# Designing a minibinder against a Rhodopseudomonas MarR regulator

The target was a MarR family transcriptional regulator from Rhodopseudomonas.

Target sequence: MRKVGNMLGAVSIVLADEIWAAVNDTLETSGETAAALIMLGAHPGIPIKELGRALALSHSGAVRLVDRLEKEGVVRRKEGRDARTVLLHLTPAGTKLRRSVLKERARVLERALAVLSAEEVRVLGAYLDRMLRGLLTERRLGYRFCRMCEEECCVPHDCPVDAKWKELSE

Starting minibinder: NELEEDEEEAEALYEEALAIIERIQEEGELSDEIEEKVDEFLSVVRALKGAVEDEDIAEFYQDIIDRIQLAVYHIRRQ

Here is the predicted structure of the unmutated complex.
């Protein structure tokens, strides 16, 4: 138990560090930018308020991030049905940048998995599924778990985080 | 030129995809009319993806497909 826990911790830290390094090098900026691009693609029309919660930013921090992304031409604002609600969409340039970020993230993960056989990856997937279901204890944390994920390949296909999220009360 | 025309077409379809997603979100449900429109739109985008030679444009079409499908999934789980 203690040795396996140590190894799990080491893999987690190394992979997180390498993913952040890869995406920040691609964007030449801080980590919140990568997560914002990834989430905006997965959730077209997400309100600024919801994006800020997902990124653990204050409202003013979220506004400043969105202002910068809009100035860079990768995000645009739209007024919602409630005039006080601001909805966010990626521009075509933003979606291309998001794809680049996701590709660099995928290269890190593919290298980590390359030492395993196809059968071993499948078994690992079953373990990761159970662990993610156990770690998600509150519905509000779902976005935090997925902020750096390619949700398109996971969520419609029985993603453990989405499945547990549906079971949890708001 | 031909590549530029393909890029313009792909971006126009991206804007159409955003309009479809916005309508789904504004209505809050998947009416039969919207489901039919989504099916027809995705059929067109899949055909265009299969016809283009440029890999970046093909990936952009795949992003359009994925974005629509994820929006449909989210509205159904409400």
């Amino acid at each position: 138990m203690r040795k396996v826990g140590n190894m799990l911790g080491a893999v987690s830290i190394v992979l997180a560090d390498e993913i952040w390094a890869a995406v920040n090098d691609t964007l030449e900026t801080s980590g919140e930018t990568a997560a914002a691009l990834i989430m905006l693609g997965a959730h077209p029309g997400i309100p600024i308020k919801e994006l800020g919660r997902a990124l653990a930013l204050s409202h003013s921090g979220a506004v400043r991030l969105v202002d910068r992304l809009e100035k860079e031409g990768v995000v645009r604002r739209k007024e919602g049905r409630d005039a006080r609600t601001v909805l966010l969409h990626l521009t075509p340039a933003g979606t291309k940048l998001r794809r680049s970020v996701l590709k660099e993230r995928a290269r890190v993960l593919e290298r980590a998995l390359a030492v395993l056989s196809a059968e071993e990856v499948r078994v690992l997937g079953a373990y990761l599924d159970r662990m993610l279901r156990g770690l998600l204890t509150e519905r509000r944390l779902g976005y935090r778990f997925c902020r750096m994920c390619e949700e398109e390949c996971c969520v419609p296909h029985d993603c453990p985080v989405d499945a547990k999220w549906k079971e949890l009360s708001e | 030129n031909e590549l530029e025309e393909d890029e313009e077409e792909a971006e126009a379809l991206y804007e159409e995809a955003l309009a479809i997603i916005e309508r789904i979100q504004e209505e809050g449900e998947l009416s039969d009319e919207i489901e039919e429109k989504v099916d027809e739109f995705l059929s067109v985008v899949r055909a265009l993806k299969g016809a283009v030679e440029d890999e970046d444009i093909a990936e952009f079409y795949q992003d359009i497909i994925d974005r629509i499908q994820l929006a449909v999934y989210h509205i159904r789980r409400q």

All structures and binding outcomes here were computed predictions, not laboratory measurements.

## Round 1: E15D, Q25N and R77Y

These changes were predicted to be severely damaging relative to the starting design, which remained the reference (the best design so far). The binder's Glu15 had formed a salt bridge with target Arg76, and its Gln25 a hydrogen bond to the backbone of target Pro44. Binder Arg77 had paired with target Asp162 and lain against Trp165 and Lys166. The variant could not be placed reliably, but shorter side chains and a lost positive charge may have disrupted these links.

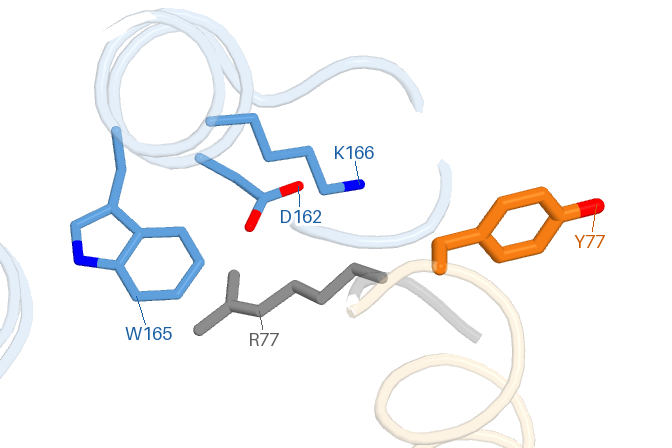
R77Y near target Asp162, Trp165 and Lys166, with the old side chain gray, the new one orange and target residues blue. Throughout, dashed lines are the polar contacts of just the one model drawn; some don't hold up in repeat predictions, and the text doesn't count them.

## Round 2: L18H

L18H alone was predicted to be highly damaging and was discarded. In the binder's first helix, Leu18 had rested against target His89. No trustworthy binding mode emerged, though a polar imidazole may be a poor substitute for this hydrophobic contact.

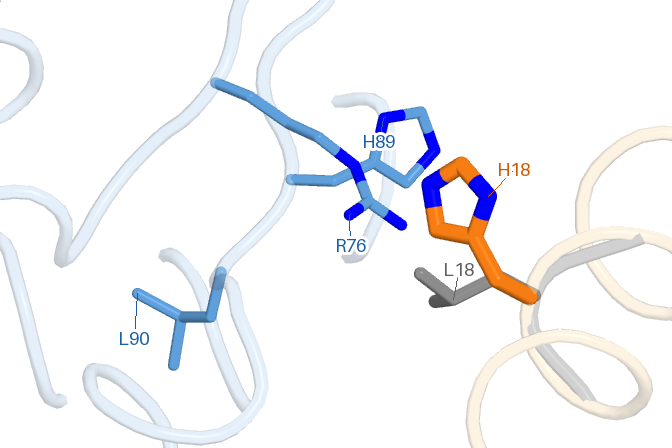
L18H overlaid on the earlier pose, beside target Arg76, His89 and Leu90.

## Round 3: E26F, D63Y and D66K

The prediction for this trio was also severely damaging, so the reference stood. The binder's Glu26, Asp63 and Asp66 had met target Arg81, Arg99 and Glu152, respectively, with Asp63 forming a salt bridge. Removing acids beside arginines could be costly, but the variant's placement was too uncertain to tell.

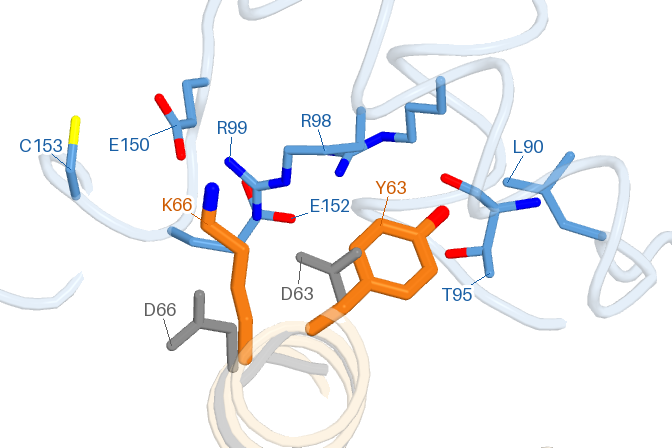
D63Y and D66K overlaid on the earlier pose, near target Arg99 and Glu152.

## Round 4: Y14K and E15D

Together these were predicted to be very damaging and were dropped. Binder Tyr14 had lain along target Leu90, Thr91 and Pro92, hydrogen bonding to the Leu90 backbone. Lysine lacks that flat ring, and aspartate might fall short of target Arg76. Without a reliable pose, either explanation was possible.

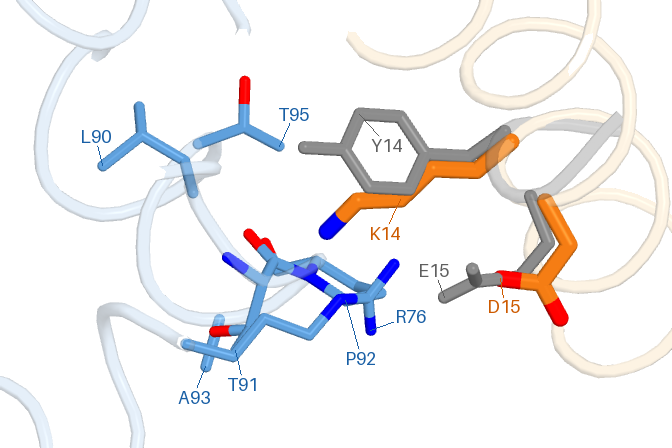
Y14K and E15D overlaid on the earlier pose, near target Arg76, Leu90, Thr91 and Pro92.

## Round 5: H74Y

H74Y was predicted to be strongly advantageous and became the reference. In the binder's third helix, His74 had only grazed target Ala42, His43 and Glu151. Tyrosine packed against target His43 and Val155 and hydrogen bonded to Glu151, suggesting that its longer, hydroxyl-tipped ring bridged a gap. Binder Leu18 also gained contact with target Pro44.

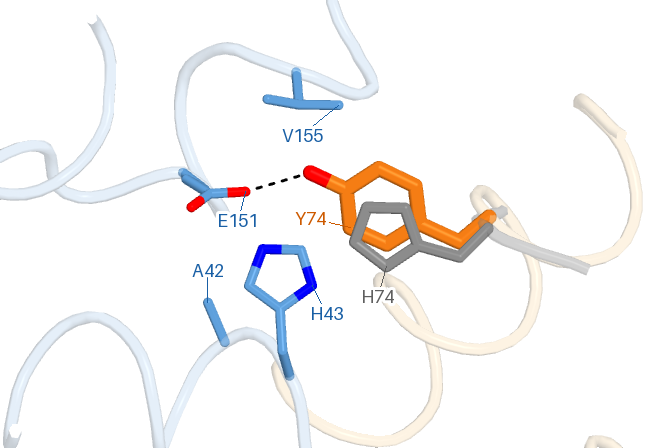
H74Y among target Ala42, His43, Glu151 and Val155.

## Round 6: L18Y and D63V

This pair was predicted to be damaging and was not kept. Binder Tyr18 added a hydrogen bond to target His89 but lost leucine's contact with Pro44. Binder Val63 scarcely reached target Thr95 and Arg99, where aspartate had supplied packing and a salt bridge. These losses may have outweighed the new bond.

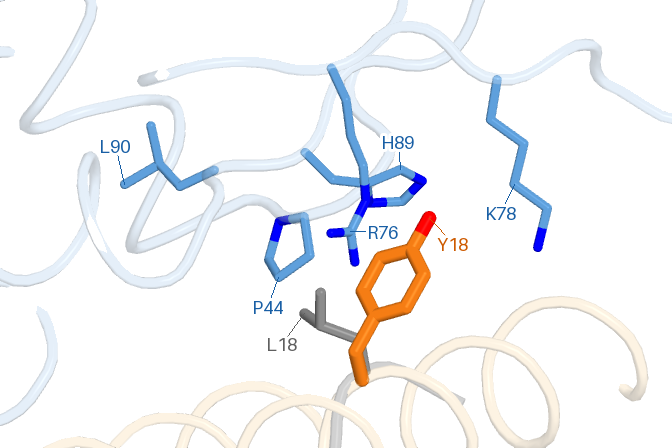
L18Y near target Pro44 and His89.

## Round 7: F60Y and R77Y

Predicted to be heavily damaging, these changes left the reference in place. Binder Phe60 had covered target Pro92, Thr95 and Lys96, and tyrosine lost the proline contact. Binder Tyr77 gave up the salt bridge to target Asp162 and the packing on Trp165, only brushing Lys166. Either loss could have contributed.

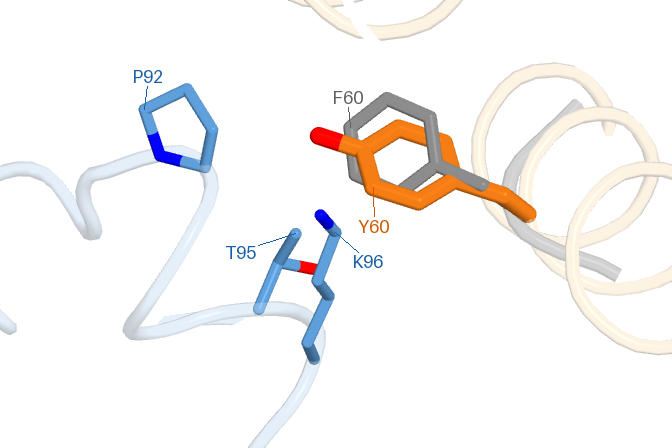
F60Y beside target Pro92, Thr95 and Lys96.

## Round 8: L18I, E59Q and D66E

The combination was predicted to be advantageous, and all three changes were carried forward. Binder Ile18 kept a hydrophobic contact with target His89 but left Pro44. Binder Gln59 stayed against target Arg99 without glutamate's salt bridge to Lys103. Binder Glu66 still touched target Glu152, but lost a salt bridge to Arg99 and approached the like-charged Glu150. Although binder Glu22 gained packing on target His89, the contacts did not readily explain the improvement.

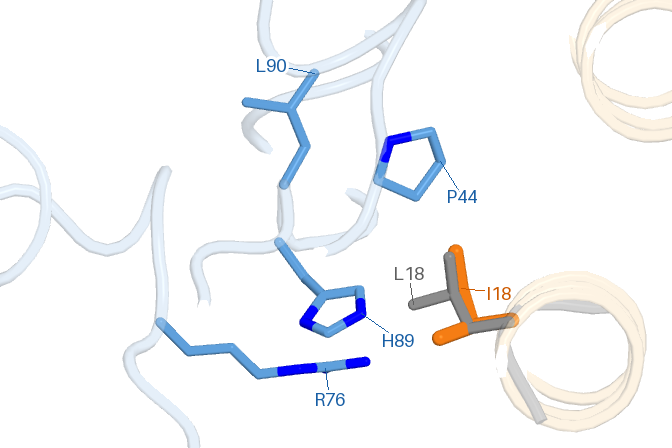
L18I near target Pro44 and His89.

## Round 9: F60L and R77N

These substitutions were predicted to be severely damaging and were set aside. Binder Leu60 made only slight contact with target Thr95, abandoning Pro92 and Lys96. Binder Asn77 no longer engaged target Asp162 or Trp165. Both smaller side chains seemed to lack the necessary reach.

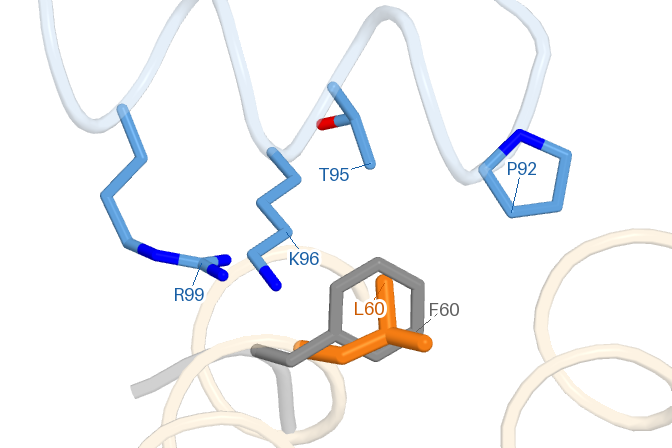
F60L facing target Pro92, Thr95 and Lys96.

## Round 10: I18H

On its own, I18H was predicted to be highly damaging, so isoleucine stayed. The histidine traded packing on target His89 for a hydrogen bond to the Leu90 backbone. Meanwhile, binder Tyr14 lost its packing and hydrogen bond with target Leu90, and binder Glu11 slipped off target Pro92. As in round 2, a polar ring seemed unsuitable here, perhaps partly because it competed with Tyr14.

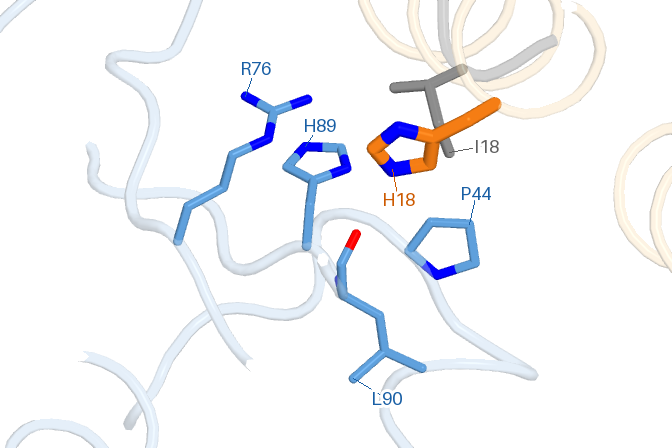
I18H beside target His89 and Leu90.

## Round 11: E11D, D63W and Y73L

The set was predicted to be very damaging and was rejected. The binder's Glu11 and Asp63 had formed salt bridges with target Lys96 and Arg99, respectively. Binder Tyr73 had packed on target Val155 and Pro156 and hydrogen bonded to Asp162 and Lys166, bonds that a leucine side chain cannot make. No dependable pose showed which change mattered most.

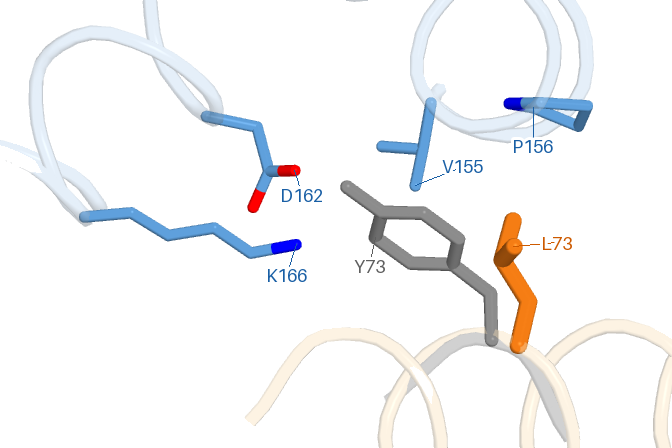
Y73L near target Val155, Pro156, Asp162 and Lys166.

## Round 12: Y74H and R77N

This pairing was predicted to be damaging, and the reference held. Binder His74 lost tyrosine's contacts with target His43 and Glu151 and only skimmed Val155, consistent with round 5. Binder Asn77 again lacked the salt bridge to target Asp162.

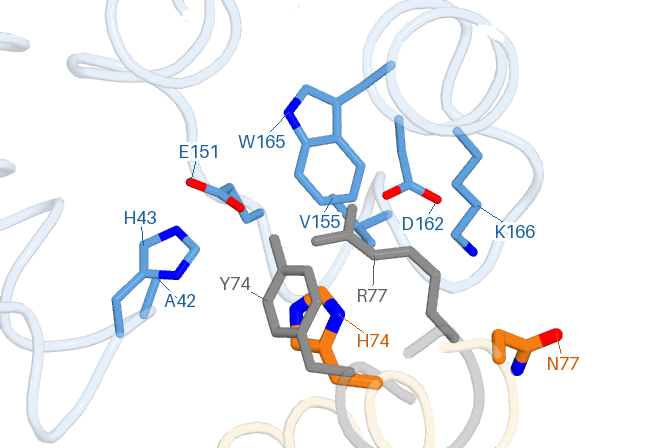
Y74H and R77N near target His43, Glu151, Val155, Asp162 and Trp165.

## Round 13: Q59E and E66L

The two changes were predicted to be damaging and were not adopted. Yet binder Glu59 formed salt bridges with target Arg99 and Lys103, while binder Leu66 kept the contact with target Glu152 and removed the like charge near Glu150. The cost may have arisen elsewhere: the binder's Tyr14, Phe60 and Arg67 lost contacts with target Thr95, Pro92 and Pro44, respectively.

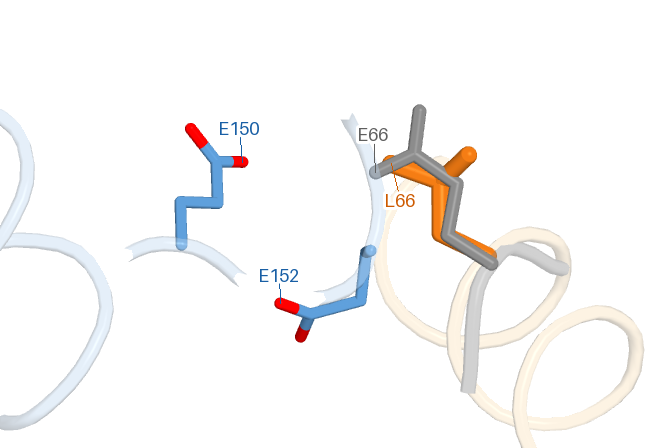
E66L beside target Glu150 and Glu152.

## Round 14: F60L, R67S and Y74L

A severely damaging effect was predicted for this group, which was dropped. Binder Leu60 and Leu74 barely reached the surfaces the aromatic rings had covered. Binder Ser67 retained arginine's hydrogen bond to the target Gly41 backbone, but lost its packing on Gly41 and Pro44 and its hydrogen bond to Thr95. Shrinking all three side chains probably left the third helix poorly seated.

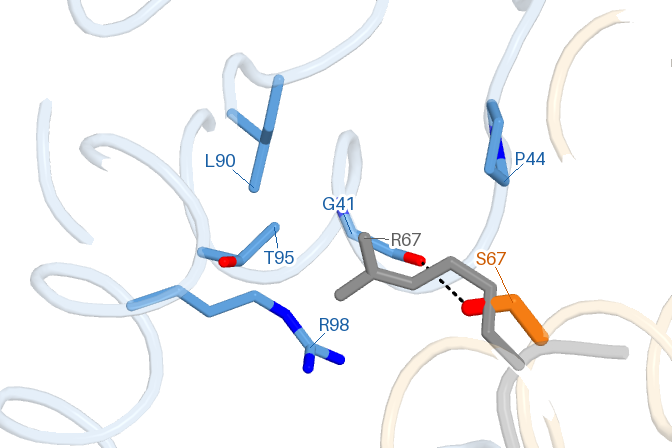
R67S near target Gly41, Pro44, Thr95 and Arg98.

## Round 15: R77K

R77K was predicted to be damaging, and arginine was retained. Binder Lys77 lost the salt bridge to target Asp162 and the packing on Trp165, merely grazing Lys166. Positive charge alone was apparently insufficient. Arginine's long reach and flat guanidinium group may explain why lysine, asparagine and tyrosine all failed to reproduce its contacts.

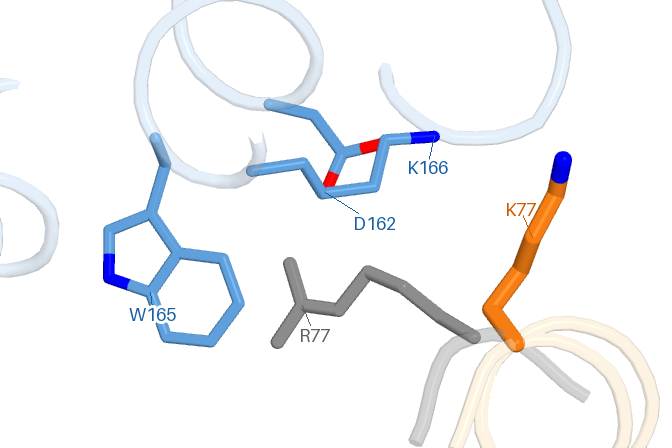
R77K beside target Asp162, Trp165 and Lys166.

## Round 16: Y14H and E22D

These changes were predicted to be advantageous and gave the new reference. Binder His14 released target Leu90 but kept tyrosine's packing on Thr91, Pro92 and Thr95 and its hydrogen bond to Thr95. Binder Asp22 preserved the salt bridge to target Lys78 and the hydrogen bond to His89, although it no longer packed on His89. Binder Arg67 shifted its packing from target Gly41 to Thr95. The smaller residues may have fitted more comfortably, but the contacts gave no clear reason.

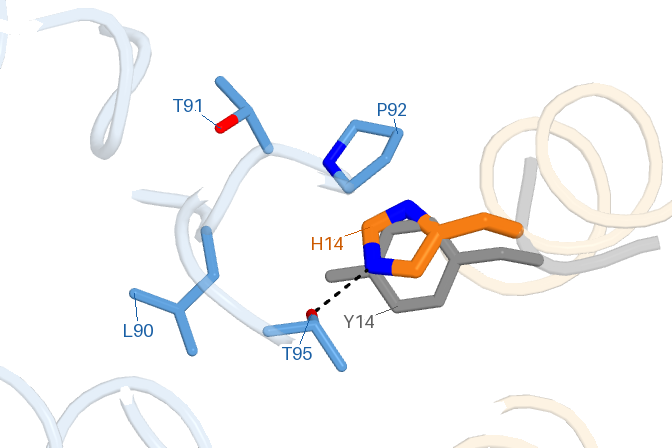
Y14H beside target Leu90, Thr91, Pro92 and Thr95.

## What the predictions favored

The best design carried Y14H, L18I, E22D, E59Q, D66E and H74Y. It was predicted to bind far better than the start, with a confidently modelled interface.

Final minibinder: NELEEDEEEAEALHEEAIAIIDRIQEEGELSDEIEEKVDEFLSVVRALKGAVEDEDIAQFYQDIIERIQLAVYYIRRQ

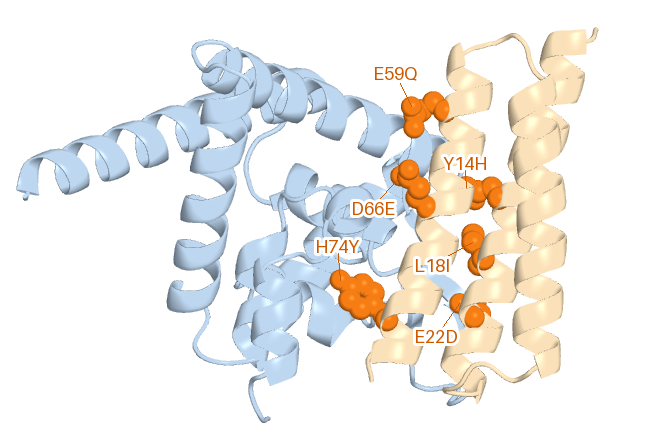
The final complex, with the target pale blue, the binder pale orange and side chains that differ from the start as orange spheres.

Single changes gave the clearest evidence. The predictions favored binder Tyr74 against target His43, Glu151 and Val155, binder Arg77 against target Asp162 and Trp165, and an aliphatic residue at binder position 18 against target His89.

Combined changes gave weaker support for binder Phe60 and a hydrogen-bonding ring at binder position 14, both over target Pro92 and Thr95. Likewise, they supported binder Arg67 near target Pro44 and Tyr73 near target Pro156 and Asp162. Binder acids at 11, 15, 22 and 63 paired with target Lys96, Arg76, Lys78 and Arg99, respectively.

The predictions argued against histidine at binder position 18, replacing Arg77 even with lysine, and shrinking the side chains at 60 or 74. Extra salt bridges or hydrogen bonds did not ensure better predicted binding when packing was lost nearby.